# Designing a minibinder for a DUF86 protein

The target is a DUF86 domain-containing protein from Planctomycetota.

Target sequence: MRRDPDRDDGAYLWDMLRHAEELVRIAGSRTIEDLKSDRIFRLAVERLIEIIGEASRSVGDETRRRHANIQWRAIEAQRHVLAHEYGDIDVHKIWRVVTTHVPELIEQLRPIVPDPPPDPLPEE

Starting binder sequence: MSEEERREYREALFAALMAGLWSGANAEAGAEFLDRFLAYFDADGASETDRKLARLARRLIEITDDEEFDETMDEFMDVYAAANQ

This is the structural model for those sequences.
């Protein structure tokens, strides 16, 4: 079904932006202590970071080169960090991503994602 | 180097790698930051594990191939996690 690289990349960029905005929204007025103590919140944050990273890796090389101000490698690296912190989570590493890097990513994505968004990926 | 000092070194190296990756389109600045950090800790007595982590971190700043990056990042995290257990 995906035969247009530019259209497909638009959907991945939109997916990154949507989930980044959701992450900031759910983090809201919460603190790093909530990340330590609220397992449901922590799992949601981790899953959202994973989704953003998966979408980032799906964006084509030319699009990533065109928007080199976005830290593609750092975003992708977070999936590996999360995968290796089982049972001994350093919440400070996660919280820095949530409070510093994701807001920066939103500002970088917003000007390049169409409005309205391209064909959305399945929500399920 | 004591076990605590080695753990602190590995945390500092991880932080330097992340700073390099997050430095954006200025990969040169990220690599320079990591090089200065590594030179500071490149004294006699660096363990084989420390040298391997440093080598992997330095490569990660420069890798352009997606598969090579994933494999190298996975290896870095494997070595890093095992050293901290």
């Amino acid at each position: 079904m995906r035969r247009d690289p530019d259209r497909d990349d638009g959907a991945y960029l939109w997916d990154m932006l949507r989930h980044a905005e959701e992450l900031v929204r759910i983090a809201g007025s919460r603190t790093i202590e909530d990340l330590k103590s609220d397992r449901i919140f922590r799992l949601a944050v981790e899953r959202l970071i994973e989704i953003i990273g998966e979408a980032s890796r799906s964006v084509g090389d030319e699009t990533r080169r065109r928007h080199a101000n976005i830290q593609w490698r750092a975003i992708e690296a977070q999936r590996h960090v999360l995968a290796h912190e089982y049972g001994d989570i350093d919440v400070h590493k996660i919280w820095r991503v949530v409070t510093t890097h994701v807001p920066e990513l939103i500002e970088q994505l917003r000007p390049i994602v169409p409005d309205p968004p391209p064909d959305p990926l399945p929500e399920e | 180097m004591s076990e605590e000092e080695r753990r602190e070194y590995r945390e500092a190296l991880f932080a330097a790698l992340m700073a390099g990756l997050w430095s954006g389109a200025n990969a040169e600045a990220g690599a320079e930051f990591l090089d200065r950090f590594l030179a500071y800790f490149d004294a006699d007595g660096a363990s084989e594990t420390d040298r391997k982590l440093a080598r992997l971190a330095r490569r990660l700043i420069e890798i352009t191939d997606d598969e090579e990056f994933d494999e190298t990042m996975d290896e870095f995290m494997d070595v890093y996690a095992a050293a901290n257990q």

Every structure and change in binding described here is computed, not measured.

## Candidate 1: E11R, F69Q, D70N

What do E11R, F69Q and D70N do to the starting binder?

Result: Predicted binding is greatly reduced, so the starting design remains the incumbent, the best so far. In it, binder Glu11 forms a salt bridge with target Lys93, binder Phe69 rests against target Arg73 and Ala77, and binder Asp70 pairs with target Arg57 and Arg79. Losing the acids and the ring plausibly hurts, but the candidate cannot be placed reliably.

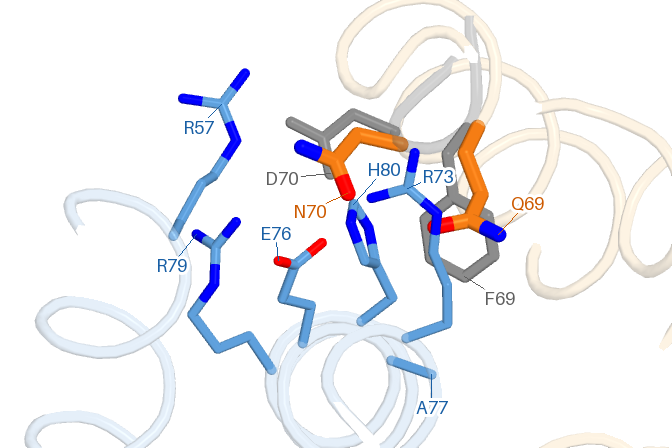
D70N and F69Q overlaid on the earlier pose, with old side chains gray, new ones orange and target residues, including Arg57, Arg73 and Arg79, blue. Here and below, any dashes link polar atoms that lie close in one sampled model; a bond that most other predictions lack is treated as absent in the text.

## Candidate 2: F69Q, D74S, M77L

How do F69Q, D74S and M77L fare in the binder's fourth helix?

Result: They sharply reduce predicted binding, and no dependable pose emerges. The incumbent's Met77 lies against target His80, Val81 and His84, while its Asp74 only grazes those histidines. F69Q, shared with candidate 1, is a suspect but is not isolated.

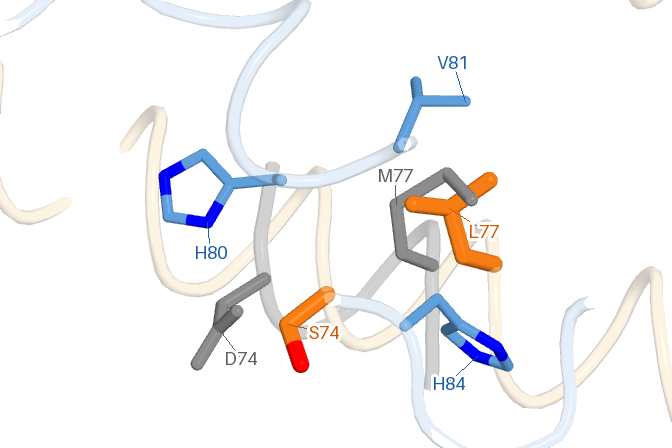
M77L and D74S with target His80, Val81 and His84.

## Candidate 3: D74T

What follows from D74T alone?

Result: Predicted binding is reduced. Binder Thr74 gains a hydrogen bond to target His80, and binder Ala81 now meets target His84, so the contacts do not explain the decline.

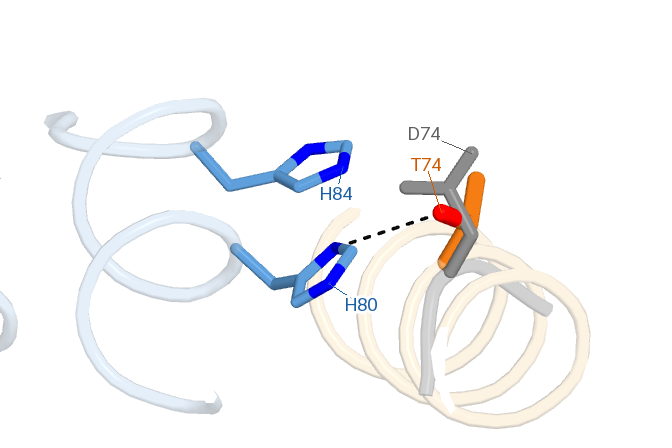
D74T with target His80 and His84.

## Candidate 4: F14L

What happens with F14L in the binder's first helix?

Result: Predicted binding is greatly improved, making this the incumbent. Binder Phe14 touches target Val81 and Lys93, whereas leucine keeps only Val81. Nearby, binder Met18 now settles against target Ala77, Gln78 and Val81. The smaller side chain may let the helix seat better, outweighing the loss of binder Trp22's contact with target Gln78 and binder Gly24's backbone hydrogen bond to target Gln71.

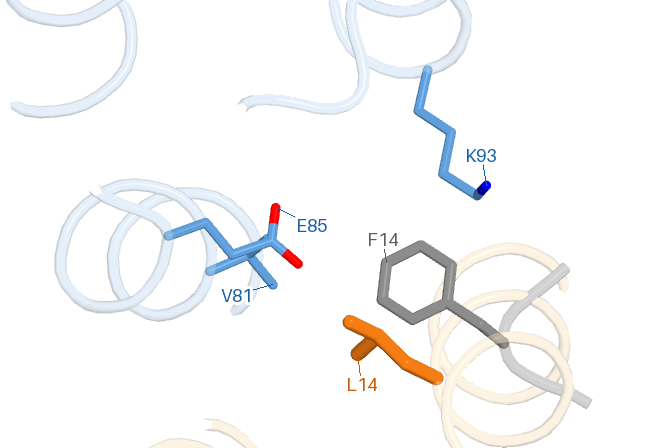
F14L with target Val81, Glu85 and Lys93.

## Candidate 5: E11K, D74E, D78E

What comes of adding E11K, D74E and D78E?

Result: Predicted binding is improved, and all three join F14L in the incumbent. Binder Asp74 lies against target His80 and hydrogen-bonds to His84; the longer Glu74 packs and hydrogen-bonds with both. Binder position 78 trades a hydrogen bond to target His84 for packing, while position 11 has no lasting contact before or after this replacement. Glutamate's reach may help, though no replacement can be credited alone.

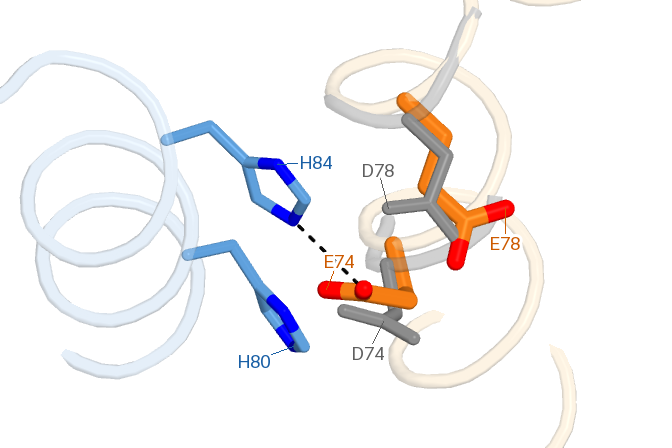
D74E and D78E with target His80 and His84.

## Candidate 6: A19D, L38I, Y80L

Do A19D, L38I and Y80L make a difference?

Result: Predicted binding is essentially unchanged, and the incumbent stays. Binder Asp19 gains a salt bridge to target Lys93, and binder position 38 remains out of contact. Y80L removes a faint touch on target Glu85, and binder Glu74 stops packing against target His84. These effects may be small or may cancel.

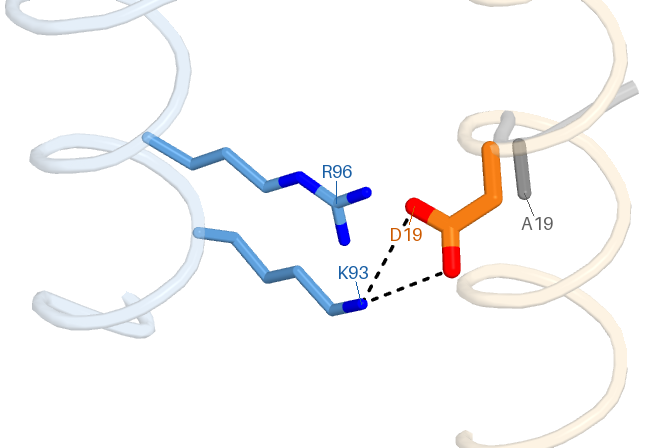
A19D with target Lys93 and Arg96.

## Candidate 7: A15D

What does A15D do by itself?

Result: It leaves predicted binding about the same and is not kept. Binder Ala15 hardly reaches target Lys93, whereas aspartate lies against it and forms a salt bridge. The attraction may only repay the cost of stripping water from the charges.

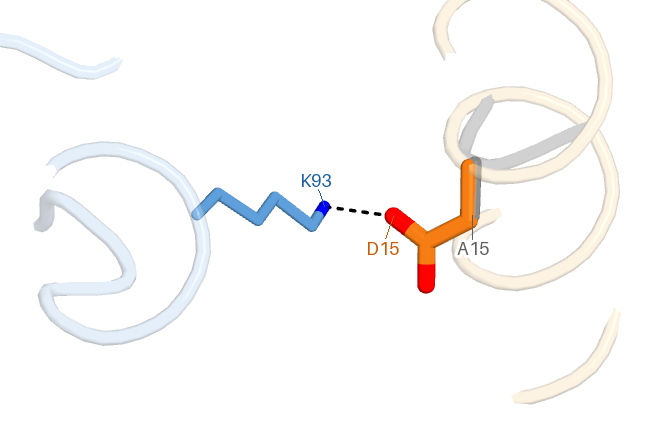
A15D with target Lys93.

## Candidate 8: W22F, I63M, E74R

How does the binder respond to W22F, I63M and E74R?

Result: Its predicted binding is greatly reduced. Binder Trp22 sits against target Ala74, Ile75, Val97 and His101, and the smaller phenylalanine misses Ile75. Binder Met63 loses the backbone hydrogen bond to target Arg73. Binder Arg74 merely brushes target His80, giving up glutamate's hydrogen bonds. Any of these losses could contribute.

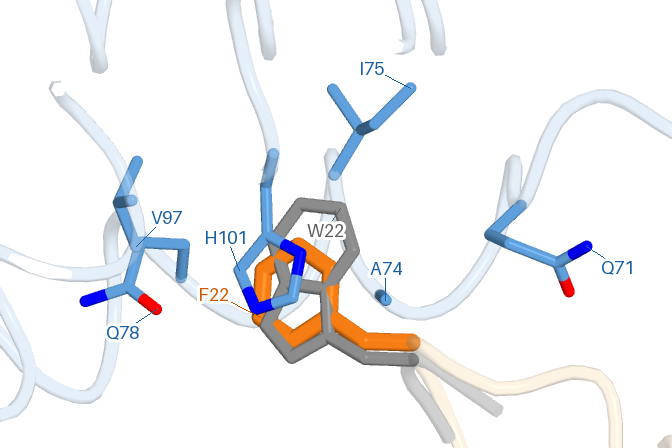
W22F with target Ala74, Ile75, Val97 and His101.

## Candidate 9: G24S

What is the effect of G24S in a binder loop?

Result: This replacement reduces predicted binding. Glycine and serine both only skim target Gln71, while packing against target His84 is lost by binder Glu74 and gained by binder Ala81. The contacts give no clear cause; perhaps the loop needs glycine's backbone freedom.

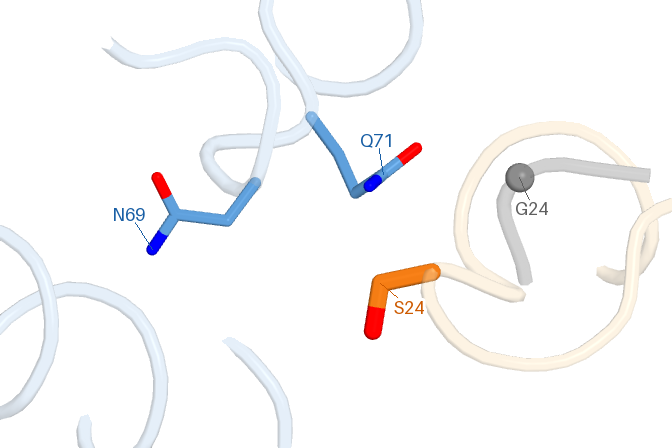
G24S with target Asn69 and Gln71.

## Candidate 10: W22N, D66L, M73Y

Where do W22N, D66L and M73Y lead?

Result: Predicted binding is strongly reduced, with no trustworthy pose. W22N removes the binder's large nonpolar ring, and D66L removes the charge that pairs with target Arg64 and Arg73. M73Y enlarges a side chain that meets target Ala77 and His80. Their separate costs are unknown.

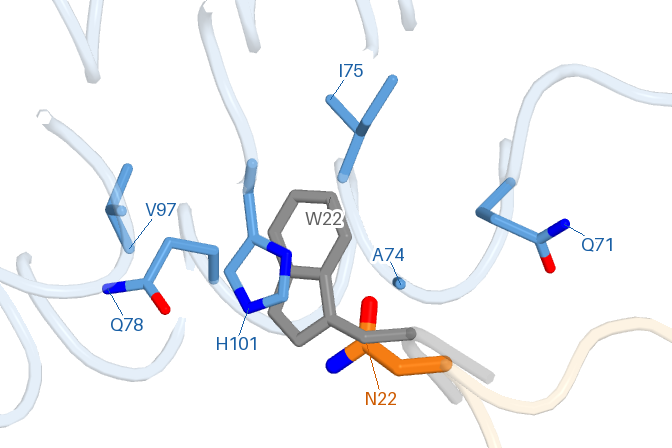
W22N with target Ala74, Ile75, Val97 and His101.

## Candidate 11: F69Y

What does the hydroxyl added by F69Y do?

Result: It greatly reduces predicted binding. Binder Tyr69 still lies against target Arg73 and now hydrogen-bonds to its backbone, but loses target Ala77. Binder Asp70 also loses its backbone hydrogen bond to target His80. Accommodating the hydroxyl probably displaces the ring from a snug site.

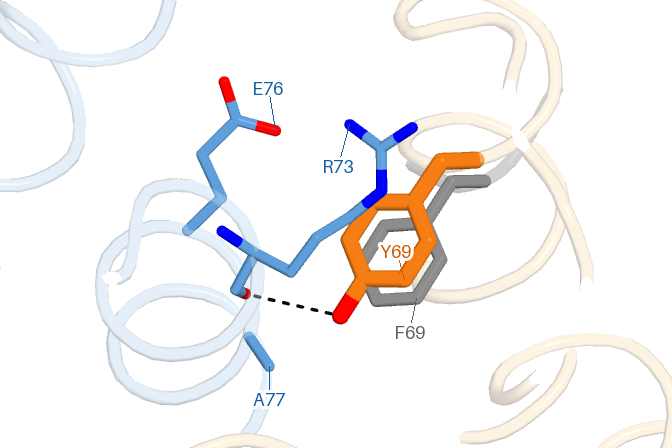
F69Y with target Arg73, Glu76 and Ala77.

## Candidate 12: M73R, M77L, E78D

How do M73R, M77L and E78D compare with the incumbent?

Result: Predicted binding is much reduced, and the pose is uncertain. The incumbent's Met73, Met77 and Glu78 together cover target Ala77, His80, Val81 and His84. A charged arginine, branched leucine or shorter acid may fit this surface poorly.

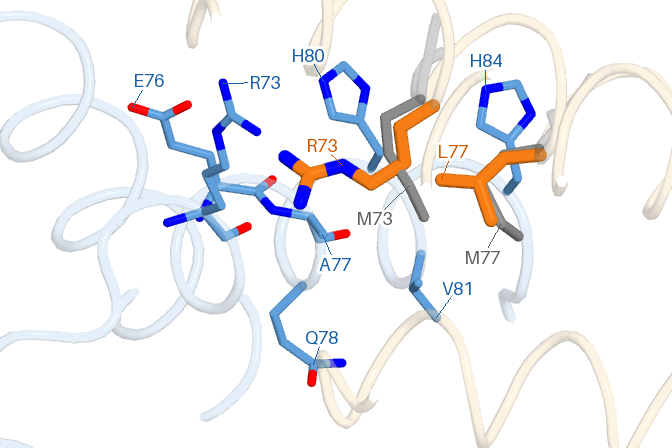
M73R and M77L overlaid on the earlier pose, with target Ala77, His80, Val81 and His84.

## Candidate 13: L60G, I63V, M73F

What about L60G, I63V and M73F?

Result: Predicted binding is roughly unchanged, so none is carried forward. Binder position 60 still grazes target Arg73, and binder Val63 keeps the backbone hydrogen bond to it. Binder Phe73 retains target Ala77 and His80 and adds Val81. The extra packing may be offset by hydrogen bonds to target His80 lost from binder Glu74 and the binder's Asp70 backbone.

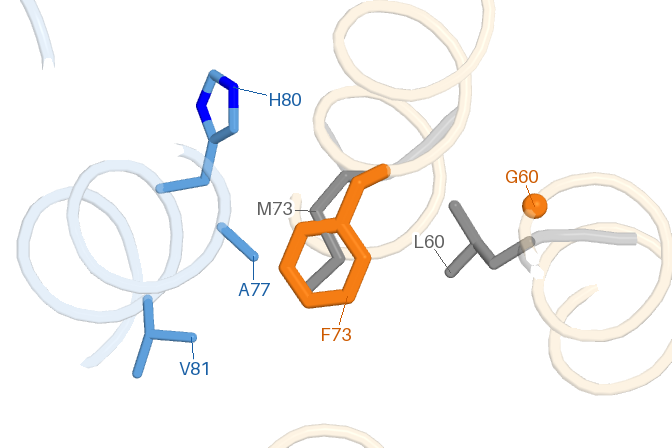
M73F and L60G with target Ala77, His80 and Val81.

## Candidate 14: D66E, F69I, E74V

What happens when D66E, F69I and E74V are combined?

Result: Together they greatly reduce predicted binding. Binder Glu66 pairs with target Arg64 but no longer Arg73, which also loses its hydrogen bonds to the backbone of binder Ile63 and Thr64. Binder Ile69 misses target Ala77, and binder Val74 retains only packing against target His80. The looser hold on target Arg73 may be part of the cause.

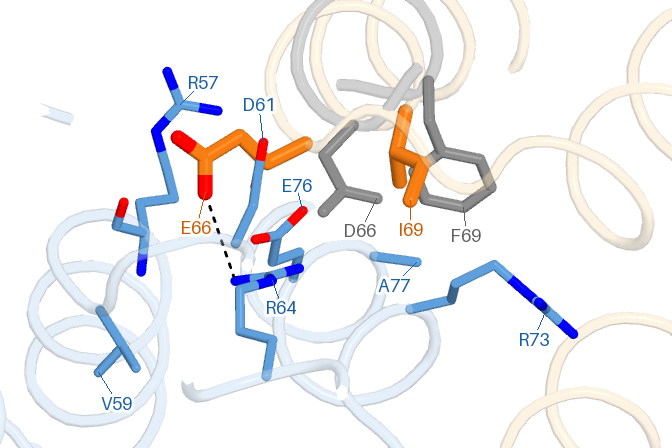
D66E and F69I with target Asp61, Arg64, Arg73 and Ala77.

## Candidate 15: L21V, D65P, D70N

How does a candidate with L21V, D65P and D70N perform?

Result: Predicted binding is sharply reduced. Binder Val21 keeps target Ala74 and adds Arg73, which binder position 65 scarcely reaches before or after. Neutral binder Asn70 hydrogen-bonds to target Glu76 but forfeits the salt bridges to Arg57 and Arg79. Lost charge is a likely cause, though proline could also strain the loop.

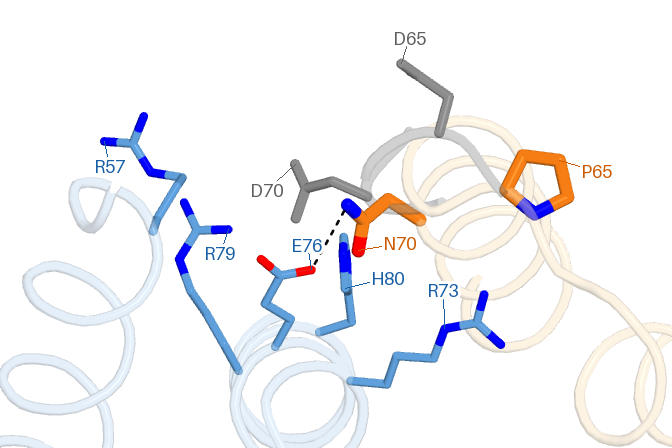
D70N and D65P with target Arg57, Arg73, Glu76 and Arg79.

## Candidate 16: W22L, D65N, F69L

What do W22L, D65N and F69L bring?

Result: They leave predicted binding greatly reduced. Binder Leu22 touches target Gln71 and Ala74 but loses Ile75, Val97 and His101. Binder Leu69 exchanges target Ala77 for Glu76. Target Arg73 gains a hydrogen bond to binder Leu60's backbone but loses its links to binder positions 64 to 66. Leucine may be too small to stand in for these rings.

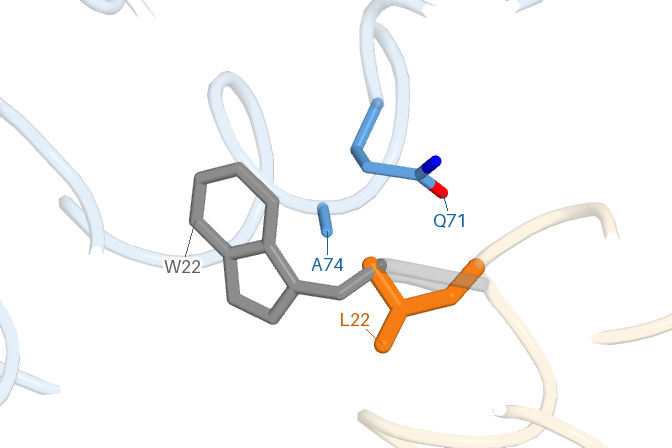
W22L with target Gln71 and Ala74, the old binder overlaid on the new pose.

## The resulting design

Candidate 5, carrying E11K, F14L, D74E and D78E, is the overall best, with predicted binding greatly improved over the start.

Final binder sequence: MSEEERREYRKALLAALMAGLWSGANAEAGAEFLDRFLAYFDADGASETDRKLARLARRLIEITDDEEFDETMEEFMEVYAAANQ

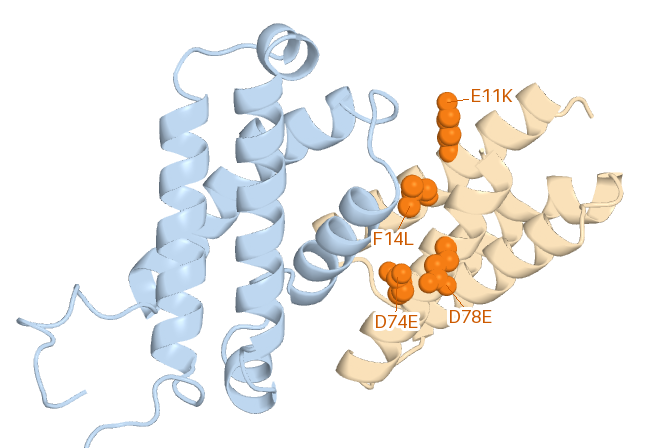
The final complex, with the target pale blue, the binder pale orange and side chains that differ from the start as orange spheres.

## What does this target want from a binder?

The predictions favor a nonpolar face on the binder's first helix: Leu14 and Met18 near target Val81, Leu21 on target Ala74, and Trp22 reaching target Ile75, Val97 and His101. On the binder's fourth helix they favor Phe69 against target Arg73 and Ala77, with nonpolar Met73 and Met77 alongside; phenylalanine appears tolerated at 73. Among these, single replacements support only Leu14 and Phe69.

They also favor binder Asp66 facing target Arg64 and Arg73, binder Asp70 facing target Arg57 and Arg79, and binder glutamates at 74 and 78 by the target's His80 and His84 patch. The binder backbone at 63 and 64 helps hold target Arg73.

The predictions argue against shrinking binder Trp22, neutralizing those aspartates, or placing tyrosine at 69, serine at 24 or threonine at 74. New salt bridges to target Lys93 bring no evident predicted gain.